# Tuning a minibinder against a DUF5666 protein

The target is a DUF5666 domain-containing protein from Chitinophagaceae: MASKTKKIILYSIAGMVLIGTSIGYKMYNKEHFSVSGTRPSAAIAAIILHQTFSTDSTTAKNTFIGDEANQKIIQVDGEIAAIKEDQQGNTIILLKTATDGAFINCTMEGRTERINAGSKIVLKGICTGYNFDSEMGIPGDVILIRCIISN

The starting minibinder has 91 residues: NRMSMEELLEEFRRYLKKFNDIYFEFIKRYGKEGEDFEEFDRLYGKFVREFNEFVRMKNAAGADYDELYEYFRDALKDILKAIEKFKKFVD

The two are predicted to dock like this:
Amino acid sequence: MASKTKKIILYSIAGMVLIGTSIGYKMYNKEHFSVSGTRPSAAIAAIILHQTFSTDSTTAKNTFIGDEANQKIIQVDGEIAAIKEDQQGNTIILLKTATDGAFINCTMEGRTERINAGSKIVLKGICTGYNFDSEMGIPGDVILIRCIISN
Amino acid sequence: NRMSMEELLEEFRRYLKKFNDIYFEFIKRYGKEGEDFEEFDRLYGKFVREFNEFVRMKNAAGADYDELYEYFRDALKDILKAIEKFKKFVD
């Protein structure tokens, strides 16, 4: 006797899983707005962007880094210094700056098509930070995430 | 005993801070000219680039941990030699 009670319990568990999966999927999609469909709030050259952060990081953070509810998408153009890959398989593009050893560090949204170091590129993404060693006064990378190629 | 990547970064950062102090003390005493300064400046630039690369690659270091470790261990040896050489100018 696989009773009606066992079937009802099984259908109830399956229903809760379906509802939970649907809610999770909807919340996941809601949080991942499209960078490609969003107009950038600023456009700036990679060299100038990094210089702005290295000259006055407080003002640059207020200008280019939004808060969690109001993230800023910026468009950046520059020369590709290097191309790397993160642990998740996303392409990382390092854009040349005027500061030796420091770059605009762009984590692309997924794997990026044929691109080469030395080429000029235009991309847009979310600016999230600036690496700076305040004890030694050493500027590092400006960090962009969820980047896509513009044009 | 191998250090973790985080421990290796902290060790390199500690020596870079010492080298940084010697570099600016050298500039204060001797200025920014001459063959010794040119070598010091080149090494300072090199170690700053290596530090930034180390920070950058810590999150991107996948299957190449053994090669990455050897590279930065060698960088650590290089900065120690440079500290020994240039410490004499500021002692």
């Amino acid at each position: 006797m696989a009773s009606k009670t066992k079937k009802i319990i099984l259908y109830s568990i399956a229903g809760m899983v379906l509802i939970g999966t649907s809610i999770g999927y909807k919340m996941y999609n809601k949080e991942h707005f499209s960078v490609s469909g969003t107009r950038p709030s600023a456009a700036i050259a990679a060299i100038i962007l990094h210089q702005t952060f290295s000259t006055d990081s407080t003002t640059a953070k207020n200008t280019f880094i939004g808060d969690e509810a109001n993230q800023k998408i910026i468009q950046v153009d520059g020369e590709i210094a290097a191309i790397k890959e993160d642990q998740q398989g996303n392409t990382i593009i390092l854009l040349k700056t005027a500061t030796d050893g420091a770059f605009i560090n762009c984590t692309m949204e997924g794997r990026t098509e044929r691109i080469n170091a030395g080429s000029k590129i235009v991309l847009k993404g979310i600016c999230t930070g600036y690496n700076f060693d305040s004890e030694m006064g050493i500027p590092g990378d400006v960090i962009l995430i969820r980047c896509i190629i513009s044009n | 005993n191998r250090m973790s990547m985080e421990e290796l970064l902290e060790e390199f950062r500690r020596y870079l801070k010492k080298f940084n102090d010697i570099y600016f003390e050298f500039i204060k005493r001797y200025g920014k000219e001459g063959e010794d300064f040119e070598e010091f400046d080149r090494l300072y630039g090199k170690f700053v680039r290596e530090f930034n690369e180390f920070v950058r690659m810590k999150n991107a270091a996948g299957a190449d941990y053994d090669e990455l470790y050897e590279y930065f261990r060698d960088a650590l040896k290089d900065i120690l030699k440079a500290i020994e050489k240039f410490k004499k100018f500021v002692d």

The site combines strands and loops. Binder helix 1 lies against the target's Asp133, Glu135, Met136 and Ile138. Helix 2 shares part of that patch and extends to target Lys84, Leu94, Asp100, Gly101, Phe103, Pro139 and Asp141.

All structures and outcomes here are computed, and none has been confirmed by experiment. Mutations are always in the binder, and each variant is compared with the working design, the best so far.

## 1. Positions 16 and 51

Problem: What happens with Leu16 to Phe and Phe51 to Ile?

Solution: The variant ranks lower. Leu16, in helix 1, packed against target Met136 and Ile138, but Phe16 keeps only Ile138. In helix 2, Ile51 gives up target Asp133 and Met136, keeps Ile138 and picks up Phe132. The binder shifts, and Arg13 loses its salt bridges to target Asp133 and Glu135. New contacts elsewhere apparently fail to compensate.

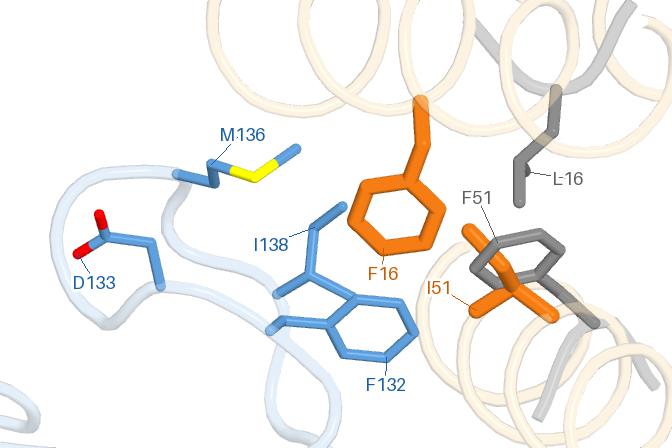
Phe51 to Ile and Leu16 to Phe, with old side chains in gray, new ones in orange, and target Phe132, Asp133, Met136 and Ile138 in blue. In every panel, a dashed line is a polar contact in that particular model; the description keeps to bonds found in a majority of the models.

## 2. Positions 44 and 61

Problem: How do Tyr44 to Phe and Ala61 to Tyr fare?

Solution: The pair is predicted to be very harmful, leaving no reliable pose. Tyr44, in helix 2, only grazed target Ile138, as the loop residue Ala61 did target Gln87. Such light contacts don't explain the drop.

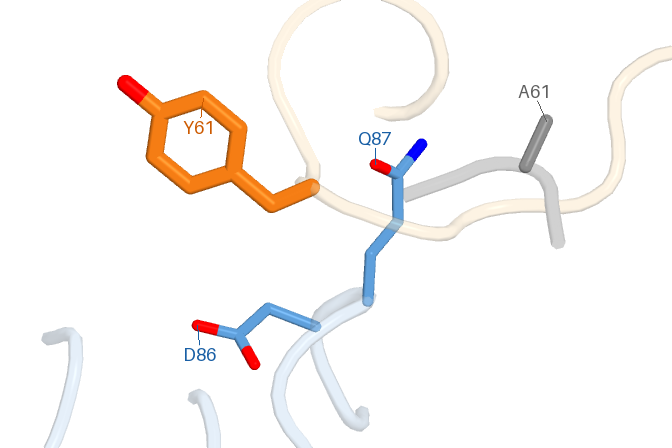
Ala61 to Tyr, overlaid on the earlier pose near target Asp86 and Gln87.

## 3. Positions 51 and 52

Problem: What follows from Phe51 to Arg and Asn52 to Gly?

Solution: By the model, this variant is far less likely to bind, and its placement is uncertain. Phe51 packed against target Asp133, Met136 and Ile138, while Asn52 hydrogen-bonded to the backbone of target Pro139. Arginine may suit that partly greasy patch poorly, and glycine both removes the bonding side chain and tends to loosen helices.

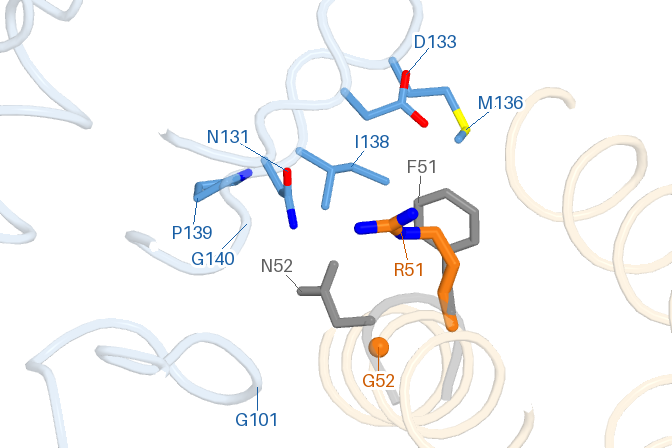
Phe51 to Arg and Asn52 to Gly, with target Asp133, Met136, Ile138 and Pro139.

## 4. Positions 71 and 87

Problem: What do Tyr71 to Phe and Lys87 to Ser do in helix 3?

Solution: The variant is superior by the score and becomes the working design. Neither position touches the target steadily, before or after. Elsewhere, Arg13 gains packing against target Glu135 as Lys17 loses it, and like charges draw close: binder Glu10 to target Glu135, and binder Arg56 to target Lys84. These changes offer no clear explanation, so the effect may be indirect.

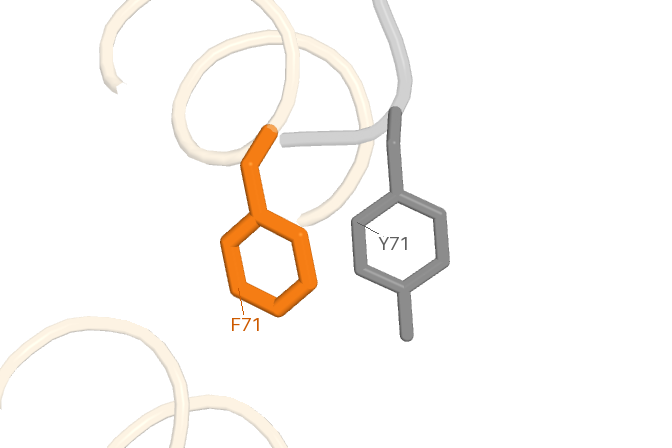
Tyr71 to Phe, with no target residue close enough to draw.

## 5. Positions 13 and 48

Problem: What comes of Arg13 to Pro with Val48 to Leu?

Solution: This variant badly underperforms in silico, with no trustworthy pose. Arg13 formed salt bridges with target Asp133 and Glu135, and Val48 packed against target Ile138. Proline removes the charge and may kink helix 1, though the larger leucine could also contribute.

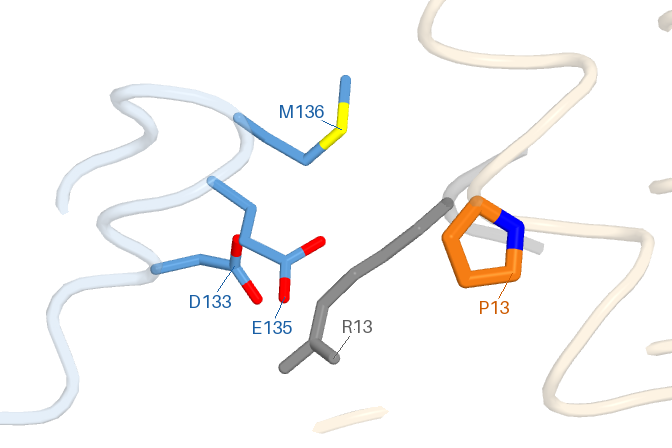
Arg13 to Pro, overlaid on the earlier pose beside target Asp133, Glu135 and Met136.

## 6. Positions 16, 17 and 51

Problem: How does the binder respond to Leu16 to Gln, Lys17 to Gln and Phe51 to Ala?

Solution: It ranks far lower, and the model cannot place it confidently. Leu16 and Lys17 lay against target Met136, and Phe51 against target Asp133 and Ile138. Polar glutamines and a small alanine probably leave too little nonpolar surface to cover this patch.

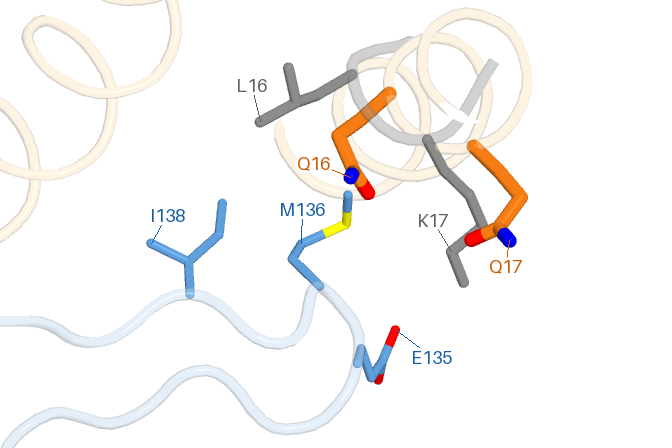
Leu16 to Gln and Lys17 to Gln, overlaid on the earlier pose with target Glu135, Met136 and Ile138.

## 7. Positions 20 and 58

Problem: What is the effect of Asn20 to Gln and Lys58 to Phe?

Solution: The pair is predicted to be helpful, and both mutations join the working design. Asn20, in helix 1, only brushed target Met136. Glutamine, one carbon longer, packs against it and hydrogen-bonds to its backbone. In helix 2, Lys58 had no steady partner, whereas Phe58 packs against target Val17, outside the main site. Binder Glu10 also no longer sits close to target Glu135. Either mutation could account for the gain.

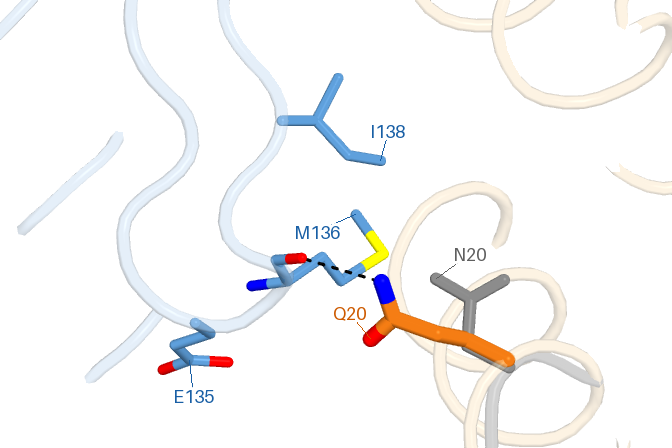
Asn20 to Gln near target Glu135, Met136 and Ile138, with the old binder overlaid on the new pose.

## 8. Positions 5 and 37

Problem: Where do Met5 to Ala and Phe37 to Tyr lead?

Solution: They are predicted to be harmless, with about the same rank, and are not kept. Neither position, in helices 1 and 2 respectively, has a lasting target contact with either side chain, which fits the unchanged result.

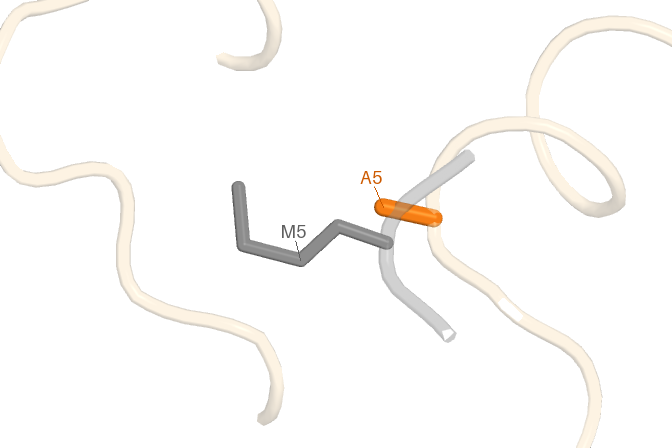
Met5 to Ala, with no target residue near enough to show.

## 9. Positions 20 and 58

Problem: What about Gln20 to Glu and Phe58 to Leu?

Solution: The variant is far inferior by the score and lacks a dependable pose. Gln20 bonded to the backbone of target Met136, and Phe58 touched target Val17. Glutamate cannot donate a hydrogen bond as an amide can, and it brings negative charge toward target Glu135. That is a plausible cause, but the smaller Leu58 may matter too.

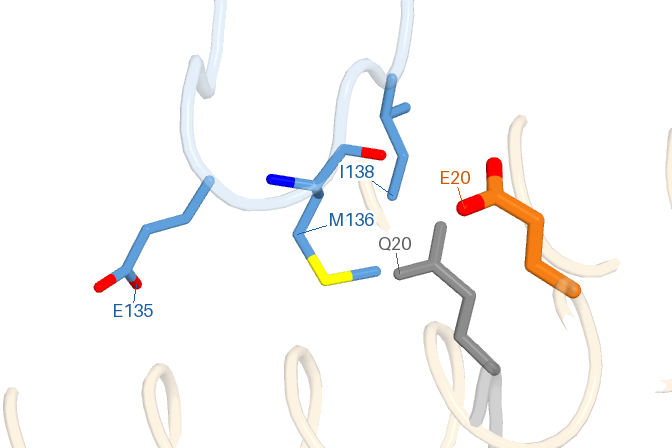
Gln20 to Glu, with target Glu135, Met136 and Ile138.

## 10. Positions 16, 44 and 53

Problem: How do Leu16 to Met, Tyr44 to Val and Glu53 to Gln play out?

Solution: Binding becomes much less likely by the model, which finds no convincing pose. Leu16 packed against target Met136, Tyr44 skimmed target Ile138, and Glu53 formed a salt bridge with target Lys84. Neutral glutamine cannot keep that bridge, and valine is a poor helix former, but the causes cannot be separated.

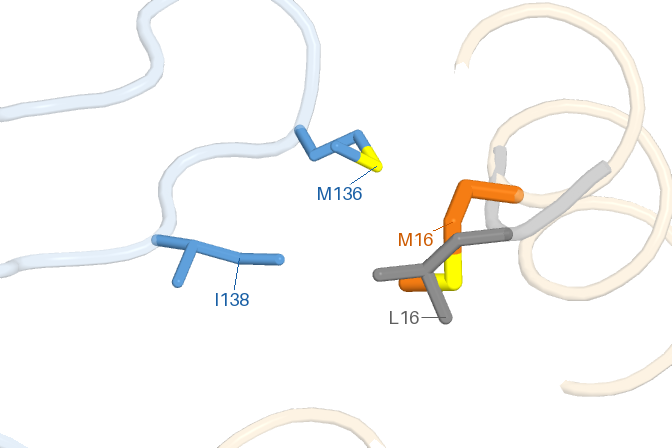
Leu16 to Met, overlaid on the earlier pose beside target Met136 and Ile138.

## 11. Positions 40, 51 and 63

Problem: What results from Phe40 to Ile, Phe51 to Tyr and Ala63 to Pro?

Solution: The variant outperforms the working design in silico and replaces it. Phe51 packed against target Asp133 and Met136. Tyrosine keeps both, reaches Ile138 and adds a hydrogen bond to Asp133, so a ring with a hydroxyl seems well matched to a greasy patch with an acidic edge. Position 40 in helix 2 and position 63 in a loop have no steady target contact before or after, though they could act through the fold.

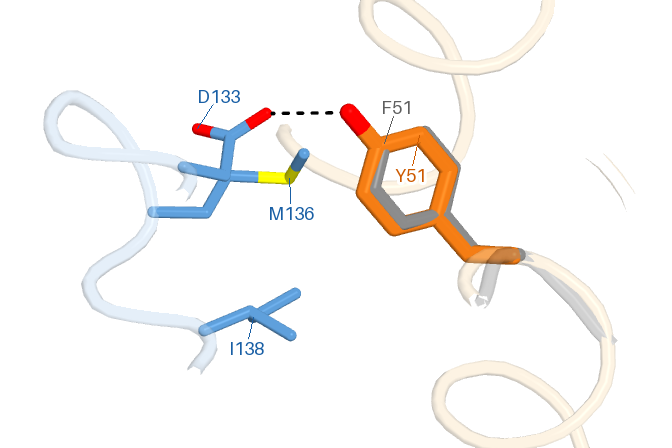
Phe51 to Tyr, with target Asp133, Met136 and Ile138.

## 12. Positions 13, 49 and 61

Problem: What happens with Arg13 to Met, Arg49 to Leu and Ala61 to Val?

Solution: The variant ranks much lower. The pose shifts, and Met13 makes only glancing contacts where arginine had salt bridges to target Asp133 and Glu135. Leu49, in helix 2, still packs against target Asp100 and Gly101 but loses the bridge to Asp100. Val61 gains packing and a backbone hydrogen bond with target Gln87, which apparently cannot make up for the missing charge pairs.

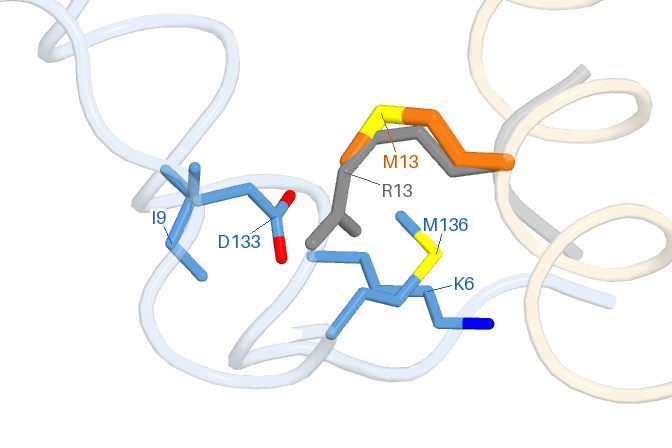
Arg13 to Met with target Lys6, Ile9, Asp133 and Met136, the old binder overlaid on the new pose.

## 13. Positions 49 and 51

Problem: How does the design take Arg49 to Tyr and Tyr51 to Pro?

Solution: The mutations are predicted to be severely harmful, and the pose becomes uncertain. Tyr49 has no positive charge to offer target Asp100. Pro51 lacks the aromatic ring and hydroxyl that met target Asp133, Met136 and Ile138, and probably distorts helix 2.

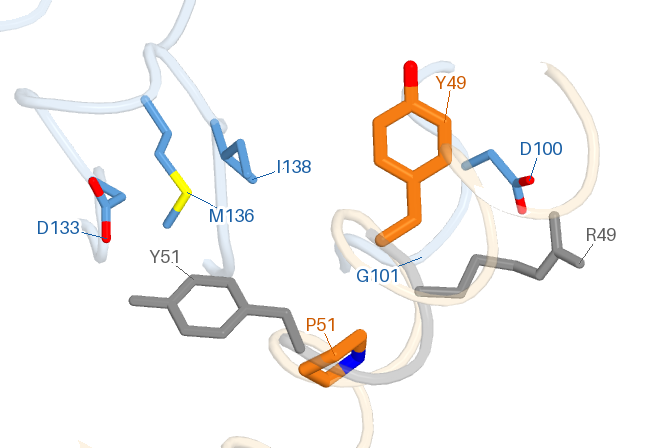
Arg49 to Tyr and Tyr51 to Pro, overlaid on the earlier pose with target Asp100, Gly101, Asp133, Met136 and Ile138.

## 14. Positions 20 and 49

Problem: What do Gln20 to Arg and Arg49 to Asn bring?

Solution: The result is inferior by the score. Arg20 preserves glutamine's packing and backbone hydrogen bond with target Met136, although Tyr51 loses its contact there. Asn49 still touches target Gly101 but no longer packs or pairs with Asp100. The lost salt bridge is a likely contributor, consistent with the other replacements of Arg49.

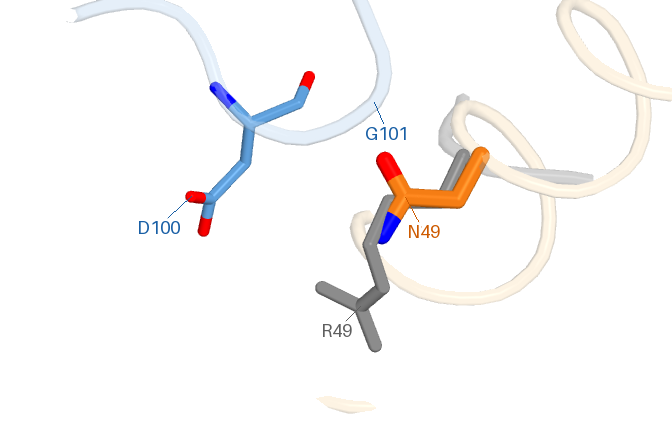
Arg49 to Asn, with target Asp100 and Gly101.

## 15. Positions 16, 56 and 64

Problem: What is the outcome of Leu16 to Gln, Arg56 to Glu and Asp64 to Glu?

Solution: The variant underperforms by a wide margin in silico, without a credible pose. Arg56, in helix 2, packed against target Leu94 and Phe103, hydrogen-bonded to the Gly101 backbone and formed a salt bridge with Asp141. Glutamate would probably repel Asp141, despite the nearby target Lys84. Gln16 also puts a polar group by target Met136, while the loop residue Asp64 had only grazed target Gln87.

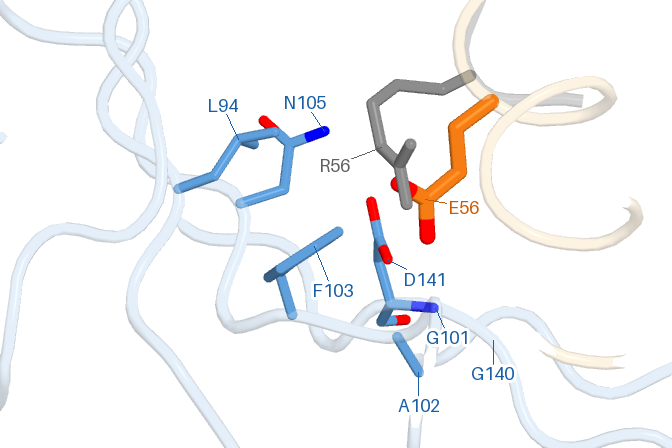
Arg56 to Glu, overlaid on the earlier pose with target Leu94, Gly101, Phe103 and Asp141.

## The resulting design

The best design overall is variant 11: NRMSMEELLEEFRRYLKKFQDIYFEFIKRYGKEGEDFEEIDRLYGKFVREYNEFVRMFNAAGPDYDELYEFFRDALKDILKAIEKFSKFVD

It carries Asn20 to Gln, Phe40 to Ile, Phe51 to Tyr, Lys58 to Phe, Ala63 to Pro, Tyr71 to Phe and Lys87 to Ser. It ranks far higher than the start, and its predicted interface is confident.

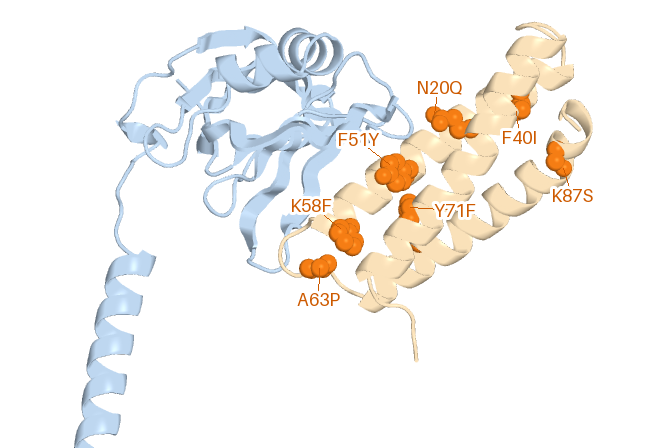
The final complex, with the target in pale blue, the binder in pale orange and the changed side chains as orange spheres.

## What this target wants

Because mutations came in groups, individual preferences are inferences. The predictions favor nonpolar cover for target Met136 and Ile138, from binder Leu16, Val48, the stem of Lys17 and an aromatic ring at 51, preferably a tyrosine that also bonds to target Asp133. They favor polar side chains that reach the target's backbone: Gln20 to Met136, and Asn52 to Gly101 and Pro139.

They also favor matched charges, with binder Arg13 facing target Asp133 and Glu135, Arg49 facing Asp100, Arg56 facing Asp141, and Glu53 facing Lys84. On this evidence, avoid neutralizing or reversing those charges, putting an acid at binder position 20, replacing Leu16 or the ring at 51, and placing proline or glycine in the contact helices.